# Mutating a helical minibinder against a mycobacterial sigma subunit

The target was an RNA polymerase sigma subunit from Mycobacteriaceae, possibly a single domain of it.

Target sequence: MPDIVFWVLSDAQLLASYVGGDGSAFEELFRRHHRRLYRVACTLSVNAQDAEDALQEAMISACRGASRFRHDASVLTWLTRILINACTERMRKSLKAQTADIADLADADLDTGGLSGEQDTAVVISRALQRLPVGQRAAVFLVDMHGYSVSQAAAMLGVAEGTIKSRCARGRLSLAAALGYLCPAREV

Starting binder, 65 residues: MSEEEEALMMFMEKFMSALREARERAEKIEETGEVTEERLEEVEDKLELAMFILRLIKKYYESIQ

A model of the two together, with the target as the first chain:
């Protein structure tokens, strides 16, 4: 018997319920996607505290904008855009991003304990991204992963387009090196 | 093998891994008949990851031509 559960609230139904006055619906929506959203925040932040702050700011912004959601993308995509904007705004403004980059680069407090044993590819890629300098990590994440143009990424991060291009080029090489270090494979 | 060829092979390996993970998730849905939003999102996540890696391969390949 197929186990299709049509009456279980979808993301869109939860968001509509929240707009209709059920405050607990948004908490469920956010809890459902928290791990994935937190991973994005960690990728675009210099440390775990900044990631948590960005996530909180994004949640507030999403609550305020929920009635304007247009259903032309998934709710998760919409939430992810709000979070990316919060992270990049924080990066542009943060004096800590200029000074903390060295101290906190490897201090991402992800739920992946270690890479020994079987790891899914998403965790491996996320760990590899965390080994990159934050500028390269952000550029590759925005341009290569989320499809922003070089012009858009430059504006979002407050740097020249040439800087985004060079960070992407170096970031791709650094990502390959990080993958080799984390996964010293003897693939057949 | 050059460093460039090694990087391409590494990206290809991760691309194939992401595809295999997506296939495994989809096969489990088919086998159990458990079609839920959560299960479909898991497949979608793996496919999006594979697409990201494929874009990296294409851009890297273009850069070394």
């Amino acid at each position: 018997m197929p186990d299709i559960v049509f009456w279980v609230l979808s993301d869109a139904q939860l968001l509509a319920s929240y707009v209709g006055g059920d405050g607990s619906a948004f908490e469920e929506l956010f809890r459902r996607h928290h791990r994935r959203l937190y991973r994005v925040a960690c990728t675009l932040s210099v440390n775990a505290q900044d990631a948590e702050d960005a996530l909180q700011e994004a949640m507030i912004s999403a609550c305020r904008g929920a009635s304007r959601f247009r259903h032309d993308a998934s709710v998760l995509t919409w939430l992810t855009r709000i979070l990316i904007n919060a992270c990049t705004e924080r990066m542009r403004k943060s004096l800590k991003a200029q000074t903390a980059d060295i101290a906190d680069l490897a201090d991402a407090d992800l739920d992946t304990g270690g890479l020994s044993g079987e790891q899914d590819t998403a965790v491996v890629i996320s760990r590899a991204l965390q080994r990159l300098p934050v500028g390269q990590r952000a550029a590759v994440f925005l341009v290569d992963m989320h499809g922003y143009s070089v012009s858009q990424a430059a504006a979002m991060l407050g740097v020249a387009e040439g800087t985004i291009k060079s960070r992407c080029a170096r970031g791709r090489l650094s990502l390959a090196a990080a993958l080799g270090y984390l996964c010293p494979a003897r693939e057949v | 093998m050059s460093e460039e060829e090694e990087a391409l092979m590494m990206f290809m390996e991760k691309f194939m891994s992401a595809l295999r993970e997506a296939r495994e998730r989809a096969e489990k849905i088919e086998e159990t008949g458990e079609v839920t939003e959560e299960r479909l999102e898991e497949v979608e996540d793996k496919l999006e990851l594979a697409m990201f890696i494929l874009r990296l391969i294409k851009k890297y390949y273009e850069s070394i031509q």

The site combined a hydrophobic surface, including target I125, V140, L175 and L179, with polar target residues such as R36, T121 and D144. Two binder helices lay against it. All structures and binding outcomes here were computed, not measured. Each trial mutated the running best, initially the starting binder.

## Trial 1: E21N

Binder E21, on helix 1, hydrogen-bonded to target T121, including its backbone. Asparagine was predicted to be harmful, and the variant had no reliable pose. The shorter, neutral side chain probably could not reproduce those bonds.

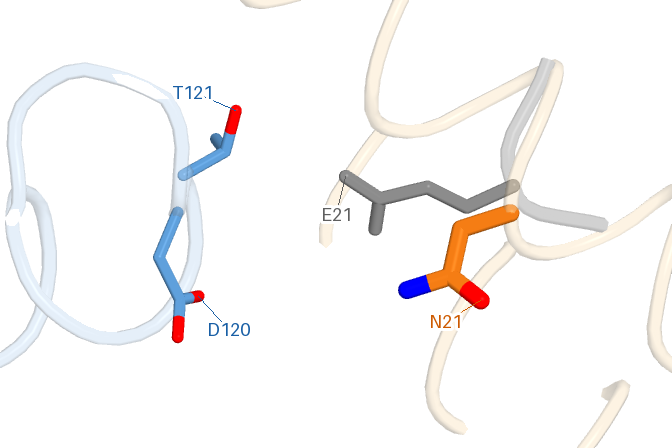
E21N near target D120 and T121, with the old side chain gray, the new one orange and the target's residues blue. These views use one predicted model apiece and draw its polar contacts as dashes; a bond that most other predictions lack is treated as absent in the text.

## Trial 2: F52I, L56I, K59E

On helix 2, binder F52 touched target V140, D144 and M145, binder L56 met target D144 and L175, and binder K59 lay against target R172. Predicted affinity fell, leaving the binding mode uncertain. Beta-branched isoleucines may have fitted this helical face poorly, but no mutation was tested alone.

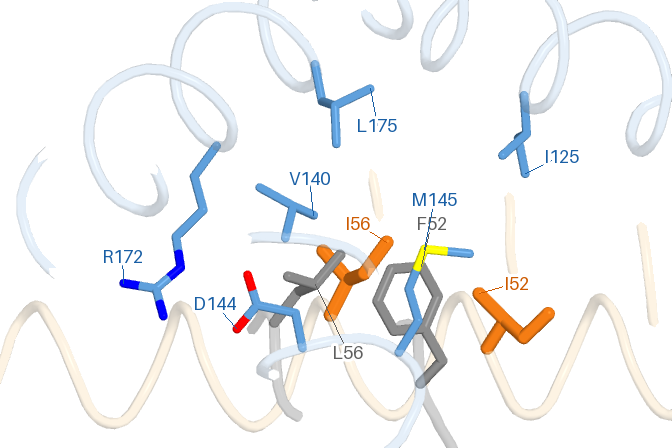
F52I and L56I near target V140, D144, M145 and L175.

## Trial 3: F11N, E13V, L56M

Binder F11, on helix 1, rested against target L175, A176 and L179. Binder E13 had no consistent partner, while L56 met target D144 and L175. The combination was predicted to diminish binding and could not be placed reliably. Losing the aromatic ring was a plausible cause, though the other mutations could have contributed.

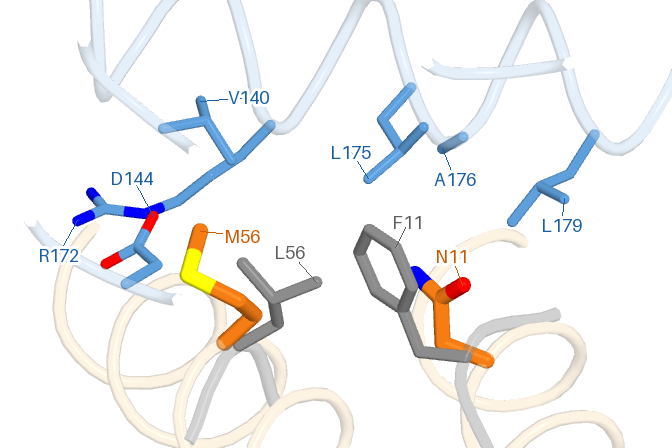
F11N and L56M, overlaid on the earlier pose, near target D144, L175 and L179.

## Trial 4: F11Q

Glutamine replaced the binder ring that covered target L175, A176 and L179. Predicted affinity dropped, and no dependable pose emerged. This single mutation suggested that a polar amide was a poor substitute for phenylalanine on that nonpolar patch.

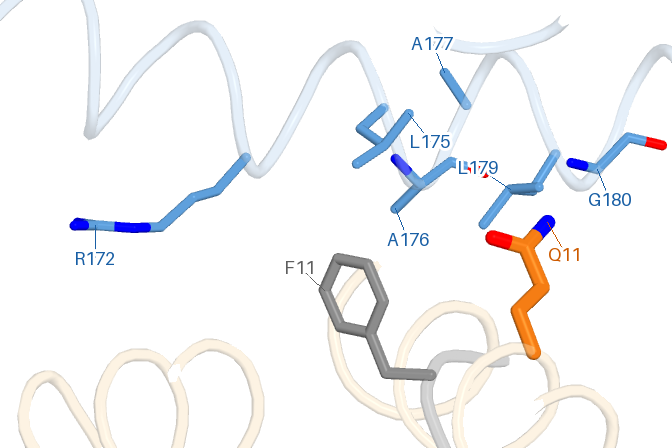
F11Q, overlaid on the earlier pose, near target L175, A176 and L179.

## Trial 5: F11D, E37H, K46I

Binder F11 covered the same patch, E37 touched target S10 near the like-charged target D11, and binder K46 formed a salt bridge with target D120. The set was predicted to be harmful, with its contacts unresolved. Burying aspartate among leucines was probably costly, although its effect was not isolated.

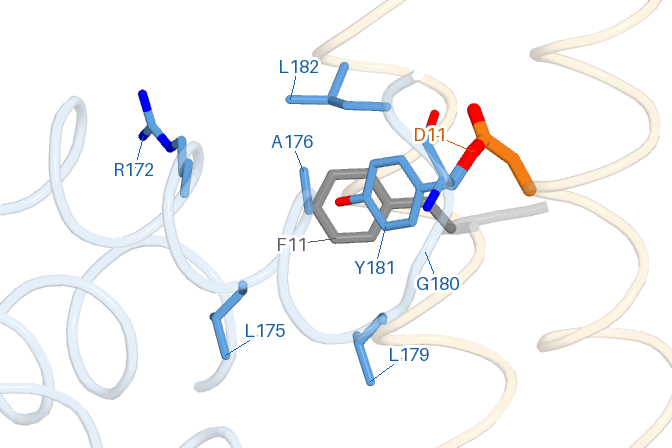
F11D beside target L175, A176 and L179.

## Trial 6: R55I

Binder R55, on helix 2, only grazed target D144 and M145. With isoleucine, predicted affinity fell and the pose became uncertain. Such light contacts did not explain the loss, though arginine may have offered charge attraction to target D144.

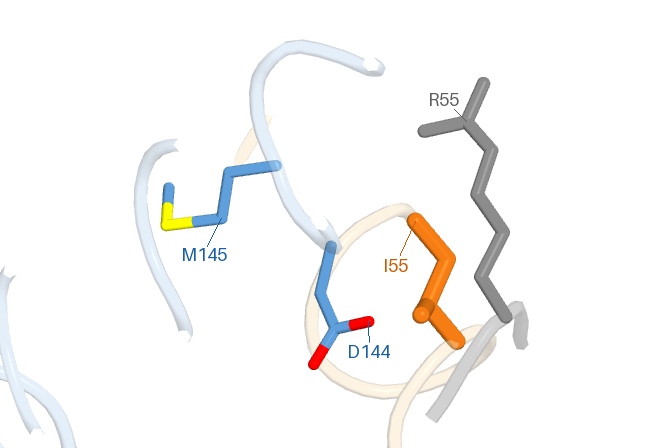
R55I beside target D144 and M145.

## Trial 7: R55Q

The same arginine, near target D144 and M145, became polar but neutral glutamine. This was predicted to diminish binding, again without a trustworthy pose. Both replacements removed a positive charge, suggesting that polarity alone was insufficient here.

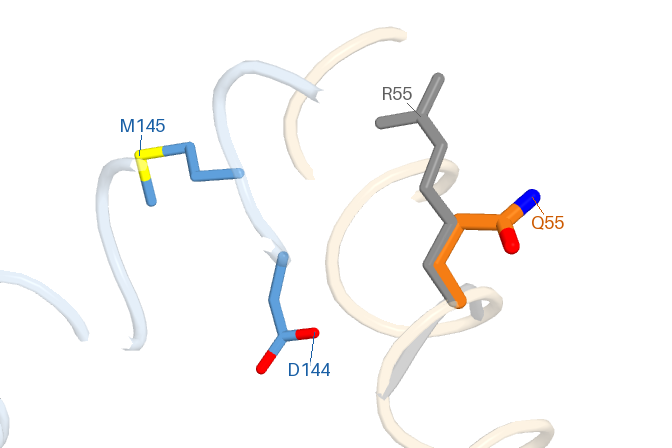
R55Q, overlaid on the earlier pose, beside target D144 and M145.

## Trial 8: K14F, E41Q

Binder K14, on helix 1, touched target C183, while binder E41, on helix 2, sat near the similarly negative target D11. Predicted affinity rose sharply, and both mutations entered the running best.

Binder F14 reached target V124, L179, C183 and R186, and binder Q41 met target L76, although binder F11 lost target L175. The ring probably buried more hydrophobic surface while the amide relieved repulsion; their shares could not be separated.

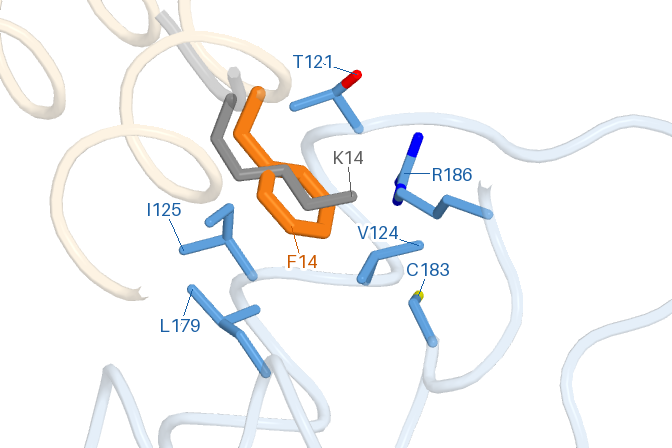
K14F among target V124, L179, C183 and R186.

## Trial 9: E21D, Y60N

Binder E21 hydrogen-bonded to target T121 despite the nearby negative target D120; binder Y60, on helix 2, touched target L173. The pair was predicted to be very harmful. Neither replacement held a steady contact, and binder K46 lost its salt bridge to target D120. Aspartate kept the charge but was one carbon shorter, so reach may have mattered, as with E21N. Y60N could also have contributed.

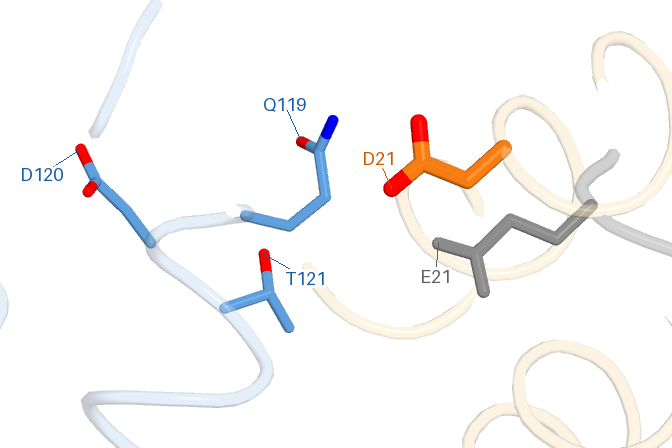
E21D near target Q119, D120 and T121.

## Trial 10: M10I

Binder M10, on helix 1, lay against target A176, L179 and G180. Isoleucine was predicted to be harmless, but brought no clear gain and was not kept. It retained the first two contacts. Elsewhere, gains such as binder F11 meeting target L175 apparently balanced losses such as binder R55's hydrogen bond to the target D144 backbone.

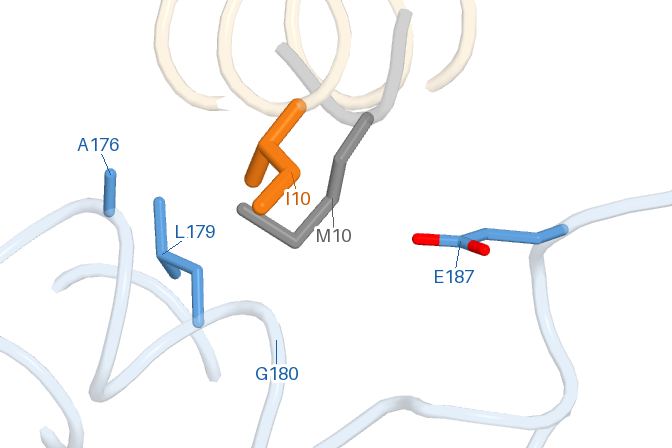
M10I beside target A176, L179 and G180.

## Trial 11: F14H, E21K, Y60A

Binder F14 covered the patch around target V124 and L179, binder E21 bonded to target T121, and binder Y60 touched target L173. Predicted affinity fell steeply, with no reliable pose. Histidine is more polar than phenylalanine, and lysine's side chain cannot accept hydrogen bonds as glutamate's does, so several losses may have compounded.

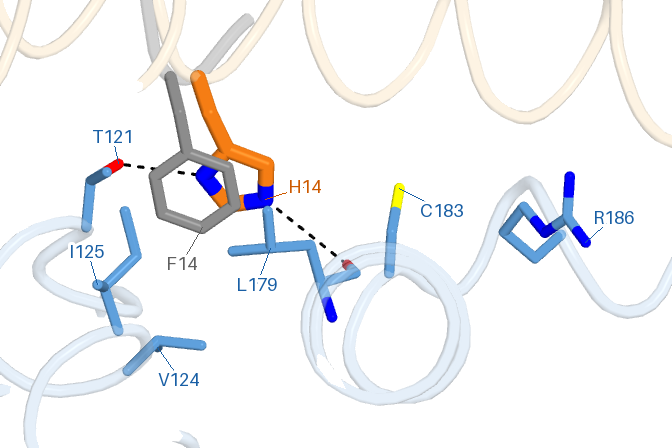
F14H among target V124, L179, C183 and R186.

## Trial 12: M10I, I53L, I64M

Binder M10 contacted target A176, L179 and G180. On helix 2, binder I53 brushed target T121 and I125, while binder I64 had no steady partner. The trio was predicted to boost binding greatly and became the running best.

Binder I10 touched target L179, binder L53 settled against target I125, and binder M64 remained unengaged. Binder F11 and F52 both gained target L175, and binder Y60 gained target R172. Since M10I alone had changed little, a better fit by leucine was a plausible explanation, though I64M or a joint effect could not be excluded.

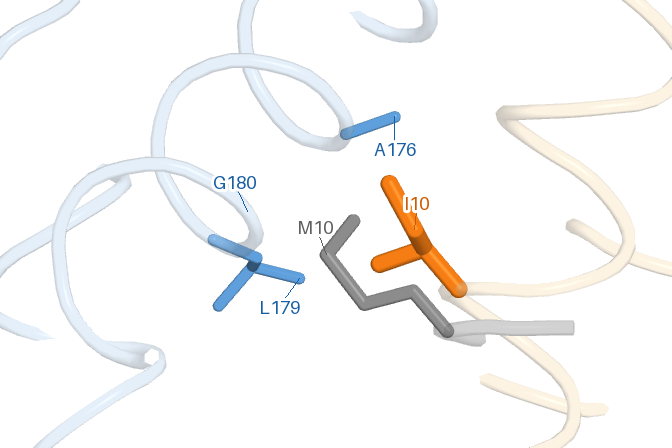
M10I with target A176, L179 and G180.

## Trial 13: S17D

Binder S17, on helix 1, made only glancing contact with target T121. Aspartate left predicted affinity essentially unchanged and was not carried forward. It formed a salt bridge with target R186, whose benefit may have been offset by the cost of stripping water from both charges.

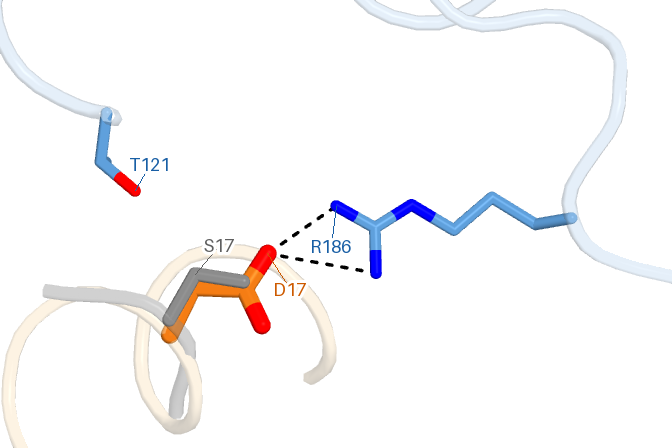
S17D near target T121 and R186.

## Trial 14: I10N, L49I

Binder I10 touched target L179, while binder L49, on helix 2, spanned target T121, A122 and I125. The pair was predicted to diminish binding. Binder N10 hydrogen-bonded to the target A176 backbone instead, and binder I49 lost target I125. The missing hydrophobic contacts probably outweighed that bond and new contacts from binder A18 and F52.

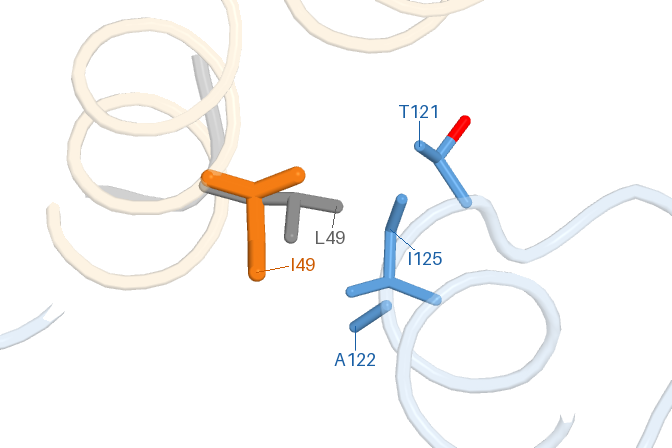
L49I beside target T121, A122 and I125.

## Trial 15: Y60V

Binder Y60 lay against target R172 and L173, hydrogen-bonding to the latter's backbone. Valine was predicted to be helpful and joined the running best. It only skimmed those residues, while binder E3 gained contact with target L173. The contacts did not clearly explain the gain; a smaller side chain may have let the binder settle differently.

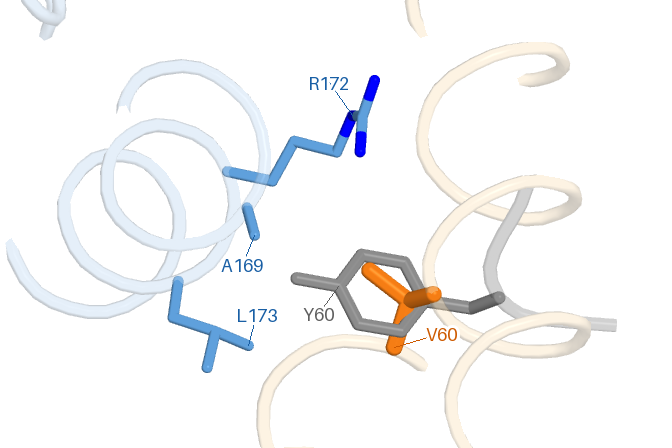
Y60V near target A169, R172 and L173.

## What this target wants from a binder

The overall best came from trial 15 and carried M10I, K14F, E41Q, I53L, Y60V and I64M. Its interface was confidently modelled, and its predicted binding far exceeded the starting binder's.

Final binder: MSEEEEALMIFMEFFMSALREARERAEKIEETGEVTEERLQEVEDKLELAMFLLRLIKKVYESMQ

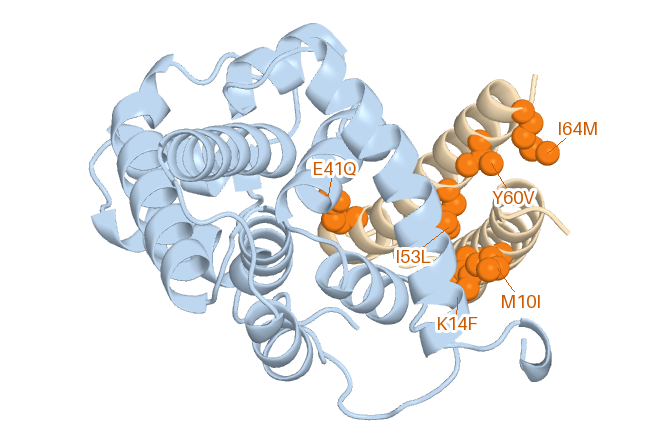
The final complex, with the target pale blue, the binder pale orange and side chains differing from the start as orange spheres.

The predictions favored aromatic rings at binder positions 11 and 14, with a nonpolar residue at 10, around target L179. Binder L49 and L53 covered target I125, and binder F52 covered target V140, M145 and L175, though these positions and 14 were changed only in combinations.

Among polar residues, they favored glutamate at binder position 21 for target T121 and arginine at 55 for target D144. The best design also had neutral binder Q41 and salt bridges from binder E38 and D45 to target R36. At binder position 60, valine was preferred to tyrosine.

The predictions argued against putting polar side chains on the hydrophobic patch, shortening binder E21, neutralizing binder R55, or assuming that an extra salt bridge must help.